The starting design is a 120-residue nanobody that sits against a strand and a neighbouring helix of its target, the toxin ParE1/3/4 from Gammaproteobacteria.

Target sequence: MEYFVKIMPSAQENLEDIIYYIALDSPDRAASFAKDLVASISNTLSTLPEGGAKHKGNIRKISYRGYTAFYRVKKYEKLVEILHFVNLSKPLVNRGIDFERID

Starting design: QLQLVESGGGLVQAGGSMRLSCAASGTSSPKYMGWHRQAPGKQRELVARILGTTTYYDDSVKGRFTISRDNTKNTVYLQMNSLKVEDTAVYYCAASRIPIVSNGDALEYWGQGTQVTVSS

Structure prediction before any mutation:
Amino acid sequence: MEYFVKIMPSAQENLEDIIYYIALDSPDRAASFAKDLVASISNTLSTLPEGGAKHKGNIRKISYRGYTAFYRVKKYEKLVEILHFVNLSKPLVNRGIDFERID
Amino acid sequence: QLQLVESGGGLVQAGGSMRLSCAASGTSSPKYMGWHRQAPGKQRELVARILGTTTYYDDSVKGRFTISRDNTKNTVYLQMNSLKVEDTAVYYCAASRIPIVSNGDALEYWGQGTQVTVSS
């Protein structure tokens, strides 16, 4: 049974930052990468909502090509809510994000 | 590329029933299909959505509306029963090739809308 995936406002802001950062070097690659990131993570979480590693509390994480999505599963709604996208290996993109308090 | 064409709208009396259809044509088969509606002066709101065998309904239509899909025709249906004046709106079909849900911004494709008017 497949789950719907929702990108929460905080995660949408993270995506915009990622796109901006990549676009400094390659605008075409920024759009393509963001599209691939969202598609890959959403398709995976739709079929395997509890497949990501546990992070803290009810938050799970899953990575794609250097970016990590932090998410939670709402079983009754058949919904995965993506809370953040972060690049843990490039602190510039992650400035201002408190990894200990994802919510 | 995907094109969505709604049909089945019109005028119906309160308590009546109506079935909307949305045919998707193009080079790809969408994963997500759904129905939204917009009443005059109001924001567009989700009515129902389907992904594989998983469905979701707004609380205002639960038990009265049924979404279903024929994957061989790439067509989604909305069966609307026990219609109320409050159901009056333009109904839009929406689709996406990925399982992302949104009030509109993340959905890739939208139909032109079909008017449903419920009279008392």

Residues are numbered sequentially along each chain, not by an antibody scheme. In the binder's CDR3 loop, Pro99 and Val101 form backbone hydrogen bonds with target Val5, Ile100 lies between the strand and the helix, and Ile98 rests on target Ala39. From CDR2, Arg49, Leu51, Thr54 and Tyr56 gather around target Phe4.

All structures and binding changes here come from computation, not from laboratory measurement. Each candidate makes its swaps in the current lead, the best design so far, and is compared with it.

## Candidate 1

Say we put alanine in place of Pro99. Gain, loss, or no real change in predicted binding?

Prediction: Loss, and a large one. Pro99 hydrogen-bonds through its backbone to target Val5 and lies against target Ser42, Asn43 and Ser46. The variant has no reliable bound pose. Alanine could make the same backbone bond, so the loss may reflect the ring's packing and its stiffening of the loop.

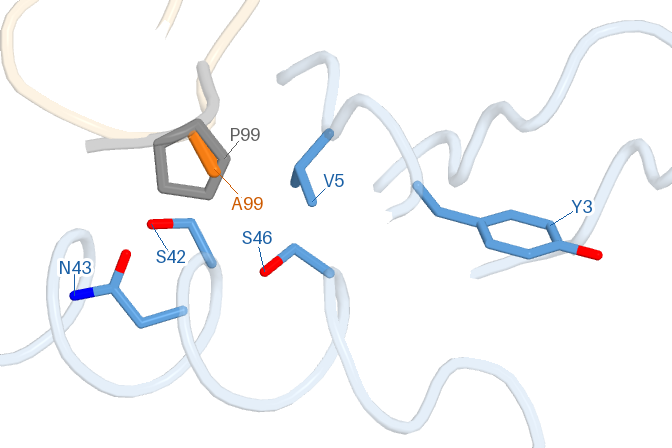
Alanine in place of Pro99, with the old side chain gray, the new one orange, and target residues including Val5, Ser42 and Asn43 blue. These views use one predicted model apiece and draw its polar contacts as dashes; a bond that most other predictions lack is treated as absent in the text.

## Candidate 2

Is the binder improved by lysine in place of Leu51 and tryptophan in place of Thr54?

Prediction: It appears not; modelled binding worsens sharply. Both original residues touch target Glu2 and Phe4, and Thr54 hydrogen-bonds to that glutamate's backbone. No dependable complex emerges. Added charge or bulk may disturb this patch, but the two effects cannot be separated.

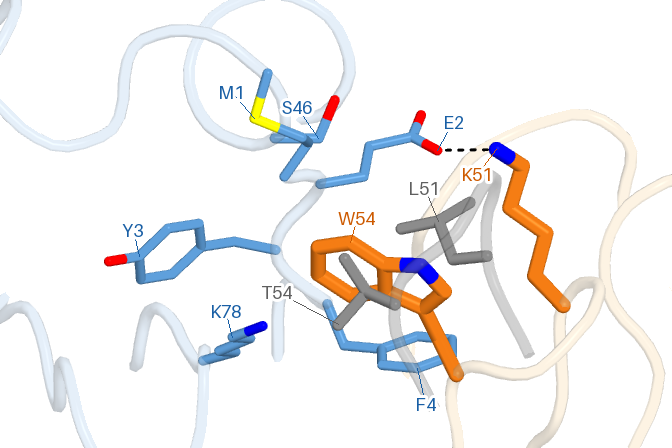
Lysine in place of Leu51 and tryptophan in place of Thr54, near target Glu2, Phe4 and Lys78.

## Candidate 3

Would phenylalanine in place of Ile50 make the binder better?

Prediction: Probably not; it looks far worse. Ile50 only grazes target Phe4, and the variant's placement is uncertain, so contacts do not explain the result. A larger ring might distort CDR2 from within.

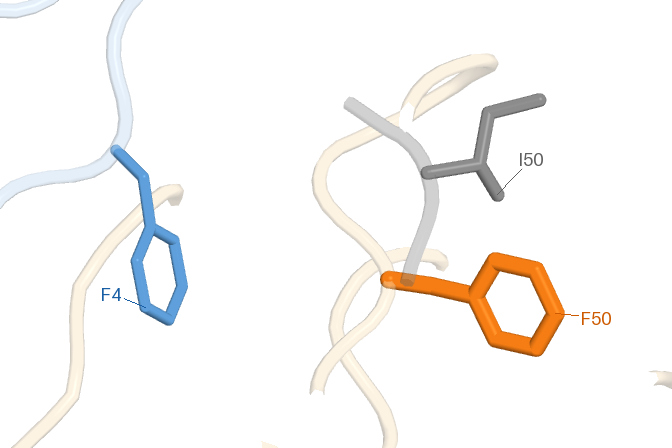
Phenylalanine in place of Ile50, beside target Phe4.

## Candidate 4

Does histidine in place of Arg49 help or hurt?

Prediction: Hurts, badly. Arg49 lies against target Phe4, whereas the histidine variant cannot be placed with confidence. Arginine's long chain and flat tip suit an aromatic neighbour, and histidine may lack the reach.

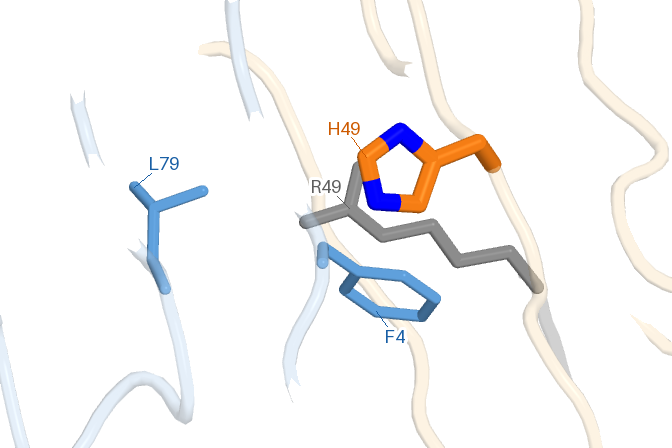
Histidine in place of Arg49, near target Phe4 and Leu79.

## Candidate 5

With tyrosine in place of Thr54 and glutamate in place of Ile98, is the binder expected to hold on more tightly?

Prediction: Seemingly not; its modelled grip loosens greatly. Thr54 bonds to the backbone of target Glu2, and Ile98 covers target Ala39. With no trustworthy new pose, either a bulky ring at the first site or a charge against the nonpolar second could be responsible.

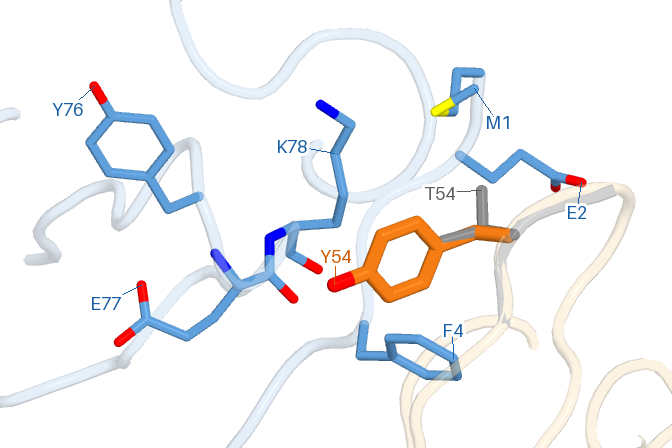
Tyrosine in place of Thr54, overlaid on the current lead's pose near target Glu2, Phe4 and Lys78.

## Candidate 6

Say we engineer glutamine in place of Leu51 and isoleucine in place of Pro99. Gain, loss, or no real change?

Prediction: A heavy loss. Leu51 meets target Glu2 and Phe4, and Pro99 fits against the target helix; where their replacements sit is unresolved. Losing proline is already costly in candidate 1, so this says little about glutamine.

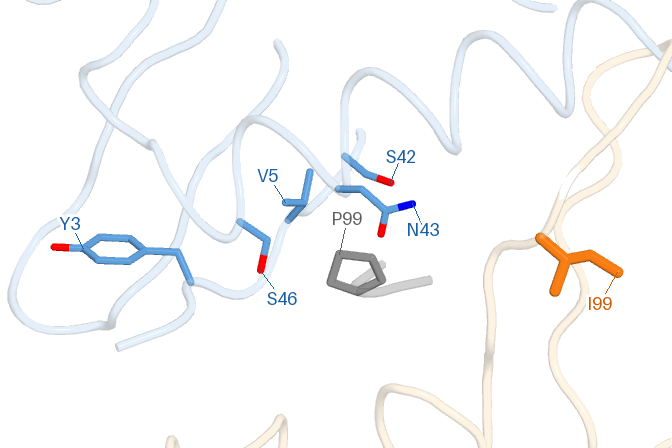
Isoleucine in place of Pro99, overlaid on the current lead's pose near target Val5, Ser42 and Asn43.

## Candidate 7

Is the binder improved by tyrosine in place of Leu51?

Prediction: It appears not; computed binding falls steeply. Leucine's contacts with target Glu2 and Phe4 give way to an uncertain pose. This swap isolates position 51 and suggests there is too little room for a large ring.

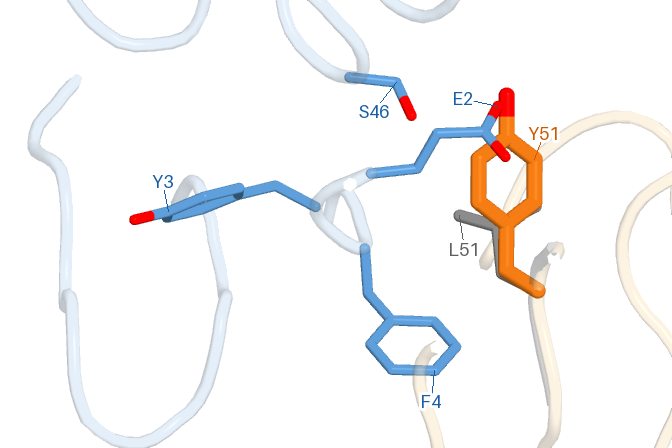
Tyrosine in place of Leu51, overlaid on the current lead's pose near target Glu2 and Phe4.

## Candidate 8

Would lysine in place of Arg49 and tryptophan in place of Leu51 make a better binder?

Prediction: Probably not; it looks much worse. Both original side chains border target Phe4, and no convincing arrangement replaces them. Lysine keeps the charge but loses arginine's flat tip, while tryptophan may crowd the site.

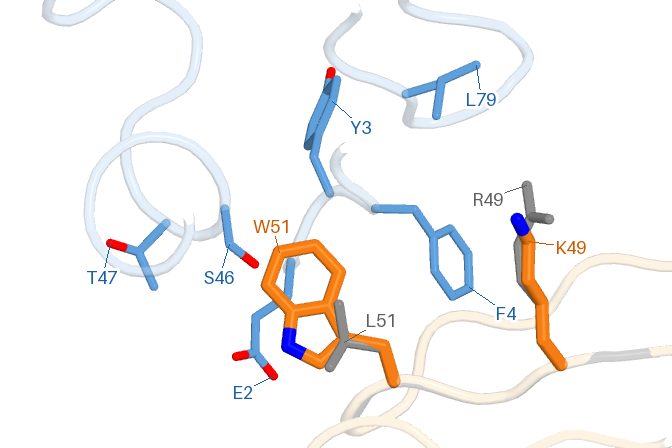
Lysine in place of Arg49 and tryptophan in place of Leu51, overlaid on the current lead's pose near target Glu2 and Phe4.

## Candidate 9

Does leucine in place of Arg49, with aspartate in place of Leu51, help or hurt?

Prediction: Hurts, severely. The same two neighbours of target Phe4 change, leaving the pose in doubt. Leucine may be too short at 49, or aspartate may repel target Glu2.

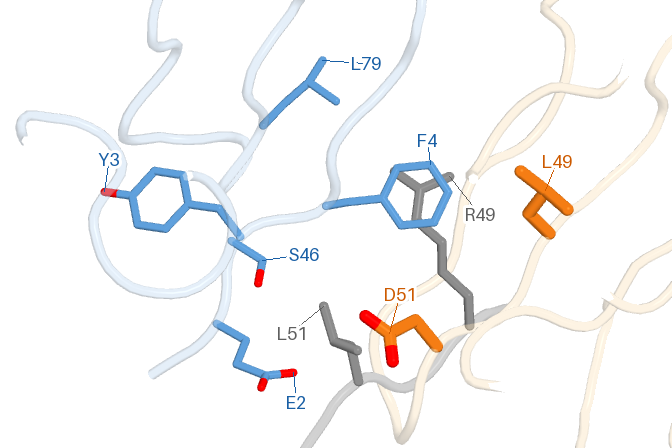
Leucine in place of Arg49 and aspartate in place of Leu51, near target Glu2, Phe4 and Leu79.

## Candidate 10

Is the variant with leucine in place of Gly104 expected to hold the target more tightly?

Prediction: Seemingly yes, and it becomes the current lead. Gly104 has no steady target contact, while leucine brushes target Gln12. Elsewhere, binder Tyr56 loses its contact with target Phe4. These changes hardly explain the gain; replacing a flexible glycine may steady CDR3.

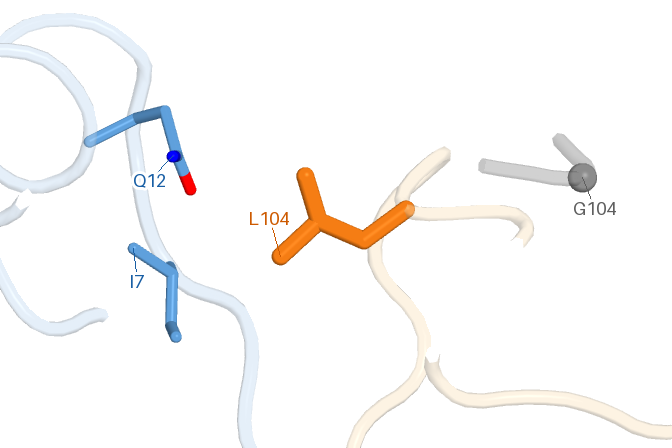
Leucine in place of Gly104, near target Ile7 and Gln12, with the old binder overlaid on the new pose.

## Candidate 11

Say we put isoleucine in place of Leu51 and serine in place of Thr54. Gain, loss, or no real change?

Prediction: Loss, by a wide margin. The original pair touches target Glu2 and Phe4, and the variant finds no dependable position. Isoleucine branches closer to the backbone and serine lacks a methyl group, so shape seems to matter even when the chemistry is similar.

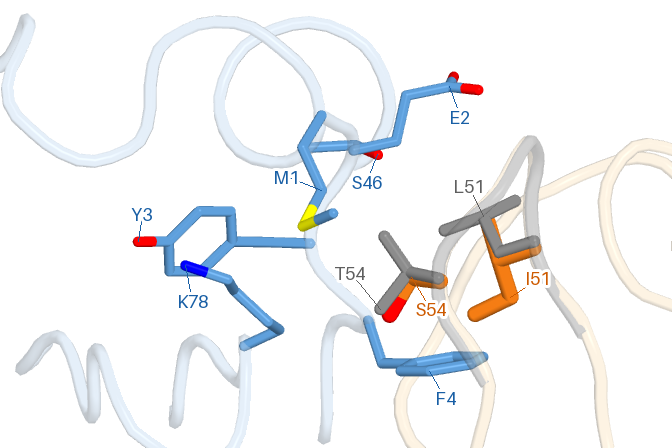
Isoleucine in place of Leu51 and serine in place of Thr54, overlaid on the current lead's pose near target Glu2 and Phe4.

## Candidate 12

Is the binder improved by isoleucine in place of Leu51 and arginine in place of Ser102?

Prediction: It appears not; expected binding is far weaker. Leu51 adjoins target Glu2 and Phe4, while Ser102 skims target Val5 and Ile7. The new contacts cannot be read reliably. Arginine may crowd the target strand, though isoleucine, shared with candidate 11, is also suspect.

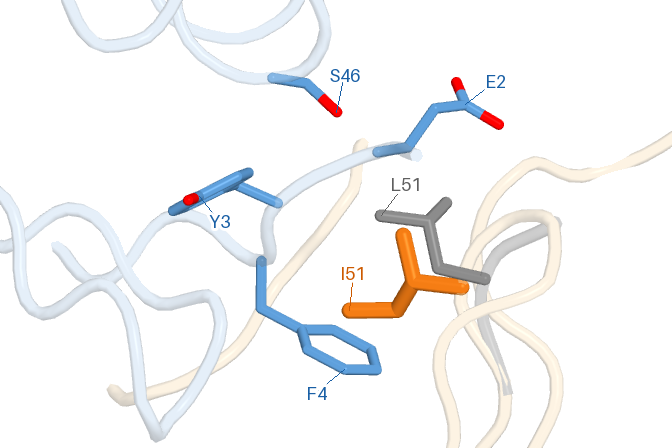
Isoleucine in place of Leu51, overlaid on the current lead's pose near target Glu2 and Phe4.

## Candidate 13

Would tryptophan in place of Thr54 and methionine in place of Ile98 make the binder better?

Prediction: Probably not; it looks far worse. Thr54 bonds to target Glu2 and Ile98 rests on target Ala39, but the variant yields no credible pose. As in candidates 2 and 5, a large ring at 54 accompanies a steep drop, always alongside another swap.

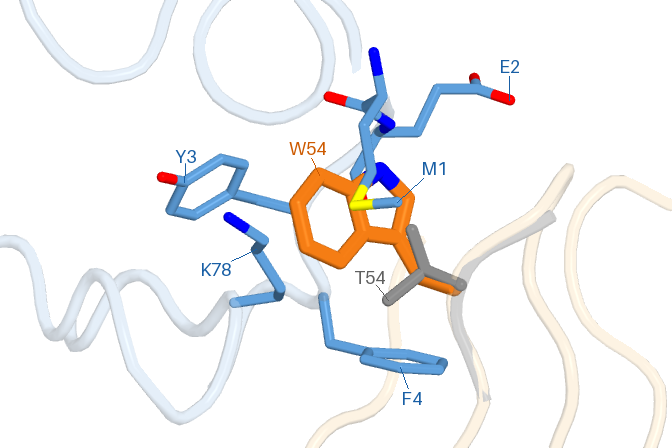
Tryptophan in place of Thr54, overlaid on the current lead's pose near target Glu2, Phe4 and Lys78.

## Candidate 14

Does isoleucine in place of Pro99, with tryptophan in place of Ile100, help or hurt?

Prediction: Hurts, greatly. Pro99 bridges the target's strand and helix, and Ile100 nestles among target Val5, Ile7, Val38 and Ser42. No firm placement remains. Tryptophan may overfill this mostly nonpolar groove, although removing proline could suffice.

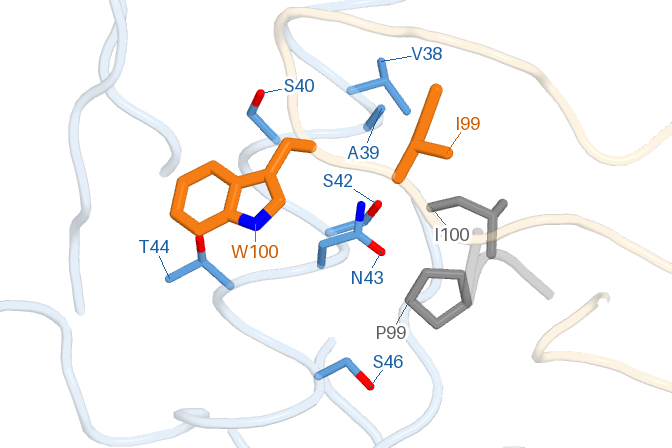
Isoleucine in place of Pro99 and tryptophan in place of Ile100, overlaid on the current lead's pose near target Val38, Ser42 and Asn43.

## Candidate 15

With methionine in place of Thr54 and tyrosine in place of Leu104, is the predicted hold tighter?

Prediction: Seemingly not; the modelled grip loosens. Methionine still touches target Glu2 and Phe4 but gives up threonine's hydrogen bond and its contact with target Lys78. Where leucine brushes target Gln12, tyrosine presses against target Ile7, Leu15 and Val38. The pose also shifts, so extra packing at one spot may come at the expense of the overall fit.

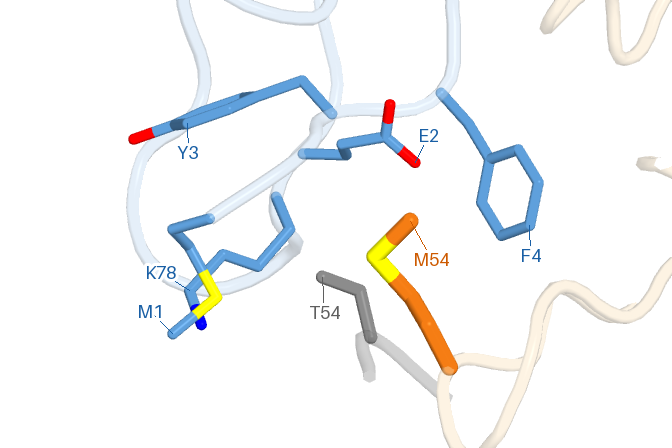
Methionine in place of Thr54, near target Glu2, Phe4 and Lys78.

## Candidate 16

Say we engineer alanine in place of Leu51 and isoleucine in place of Leu104. Gain, loss, or no real change?

Prediction: Gain, and both swaps pass into the current lead. Alanine keeps the contact with target Phe4 and releases target Glu2. Position 104 trades a light touch on target Gln12 for light touches on target Ile7 and Val38. Binder Tyr56 now meets target Phe4 and Leu79 and hydrogen-bonds to target Lys6. A smaller residue at 51 may let CDR2 settle better, but neither swap is tested alone.

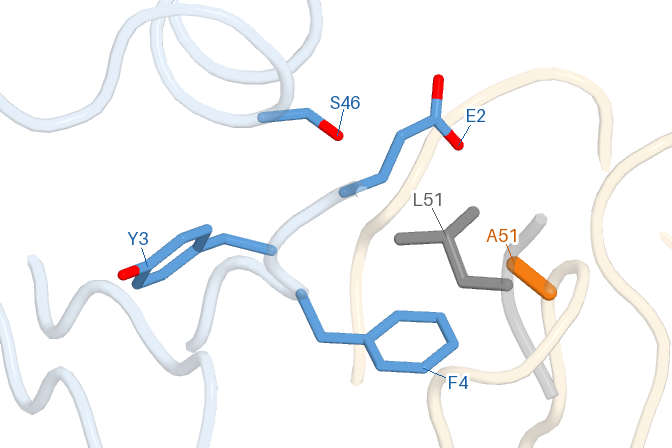
Alanine in place of Leu51, near target Glu2 and Phe4.

## Candidate 17

Is the binder improved by proline in place of Thr54 and aspartate in place of Leu107?

Prediction: It appears so, and this becomes the current lead. Proline stays against target Phe4 without threonine's bond to the backbone of target Glu2. Leu107 leans on target Lys35, whereas aspartate has no lasting target partner. Meanwhile, binder Tyr32 in CDR1 gains contact with target Glu2. Proline may fix CDR2 in a helpful shape, or aspartate may suit an exposed position; the credit cannot be divided.

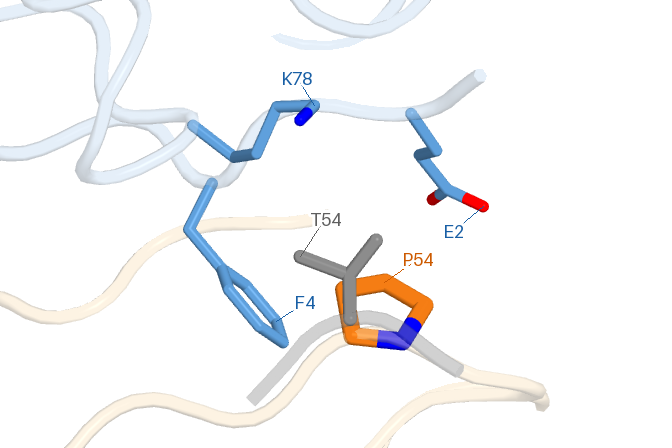
Proline in place of Thr54, near target Glu2, Phe4 and Lys78.

## Candidate 18

Would leucine in place of Ala51 and glycine in place of Ala106 make the binder better?

Prediction: Probably not; it looks much worse. Alanine at 51 touches only target Phe4, while leucine also reaches target Glu2, and binder Tyr32 loses its contact there. Position 106 has no steady target contact either way. Leucine may displace Tyr32, though glycine could also loosen CDR3.

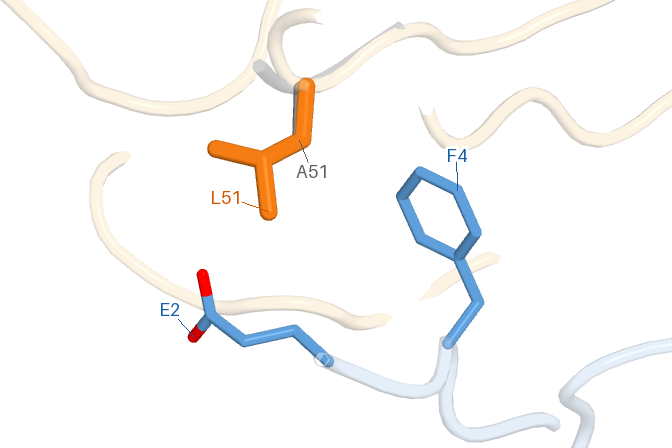
Leucine in place of Ala51, near target Glu2 and Phe4.

## Candidate 19

Does leucine in place of Ala51, with leucine in place of Ile104, help or hurt?

Prediction: Hurts, badly. Position 51 exchanges its contact with target Phe4 for one with target Glu2, which binder Tyr32 again loses. Ile104 rests on target Gln12 in the current lead, and leucine keeps that contact while adding target Ile7. The parallel with candidate 18 points toward Leu51 without isolating it.

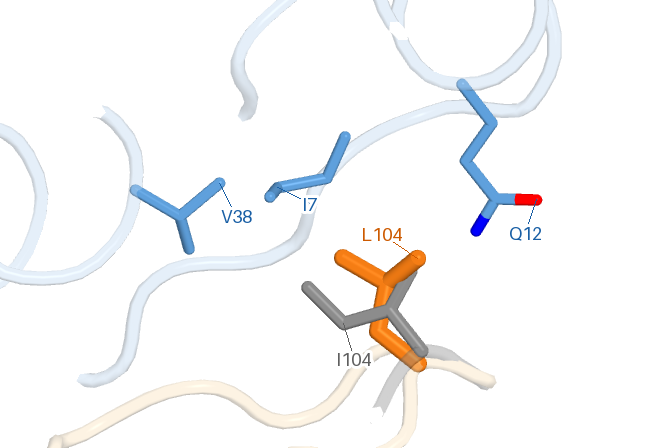
Leucine in place of Ile104, near target Ile7, Gln12 and Val38.

## The overall best design

Candidate 17 is the best design, with a confidently modelled interface and predicted binding far better than the start's. It carries alanine in place of Leu51, proline in place of Thr54, isoleucine in place of Gly104 and aspartate in place of Leu107.

Final design: QLQLVESGGGLVQAGGSMRLSCAASGTSSPKYMGWHRQAPGKQRELVARIAGTPTYYDDSVKGRFTISRDNTKNTVYLQMNSLKVEDTAVYYCAASRIPIVSNIDADEYWGQGTQVTVSS

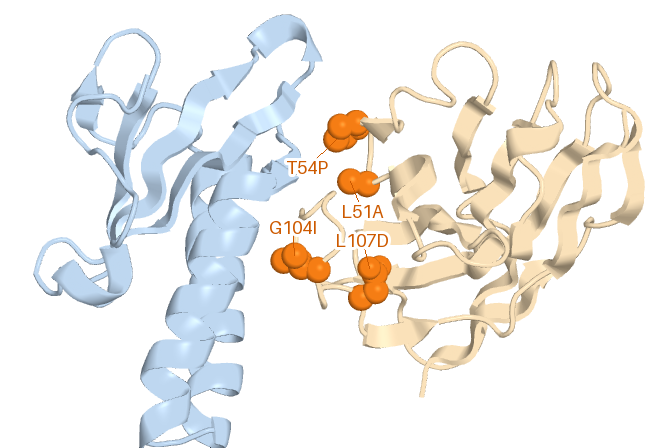
The whole final complex, with the target pale blue, the binder pale orange, and side chains that differ from the start as orange spheres.

## What this target wants

The predictions favor a CDR3 that pairs with the target strand while covering the helix. Binder Pro99 and Val101 form backbone bonds with target Val5, Ser102 bonds to the backbone of target Ile7, and Ile98 and Ile100 supply branched, nonpolar packing. Single swaps support proline over alanine at 99 and leucine over glycine at 104, where the best design has isoleucine against target Gln12.

Around target Phe4, they favor a long arginine at binder position 49, a small alanine at 51, a compact proline at 54 and a tyrosine at 56 that also reaches target Lys6 and Leu79. The alanine and proline each arrive with another swap, so their individual worth is inferred. In the final model, CDR1 engages target Glu2 through a salt bridge from Lys31 and a hydrogen bond from Tyr32.

The predictions argue most directly against histidine at binder position 49, phenylalanine at 50, tyrosine at 51 and alanine at 99. Paired swaps add caution about large rings at 54 or 100, and about restoring leucine at 51, where it may keep Tyr32 from the target.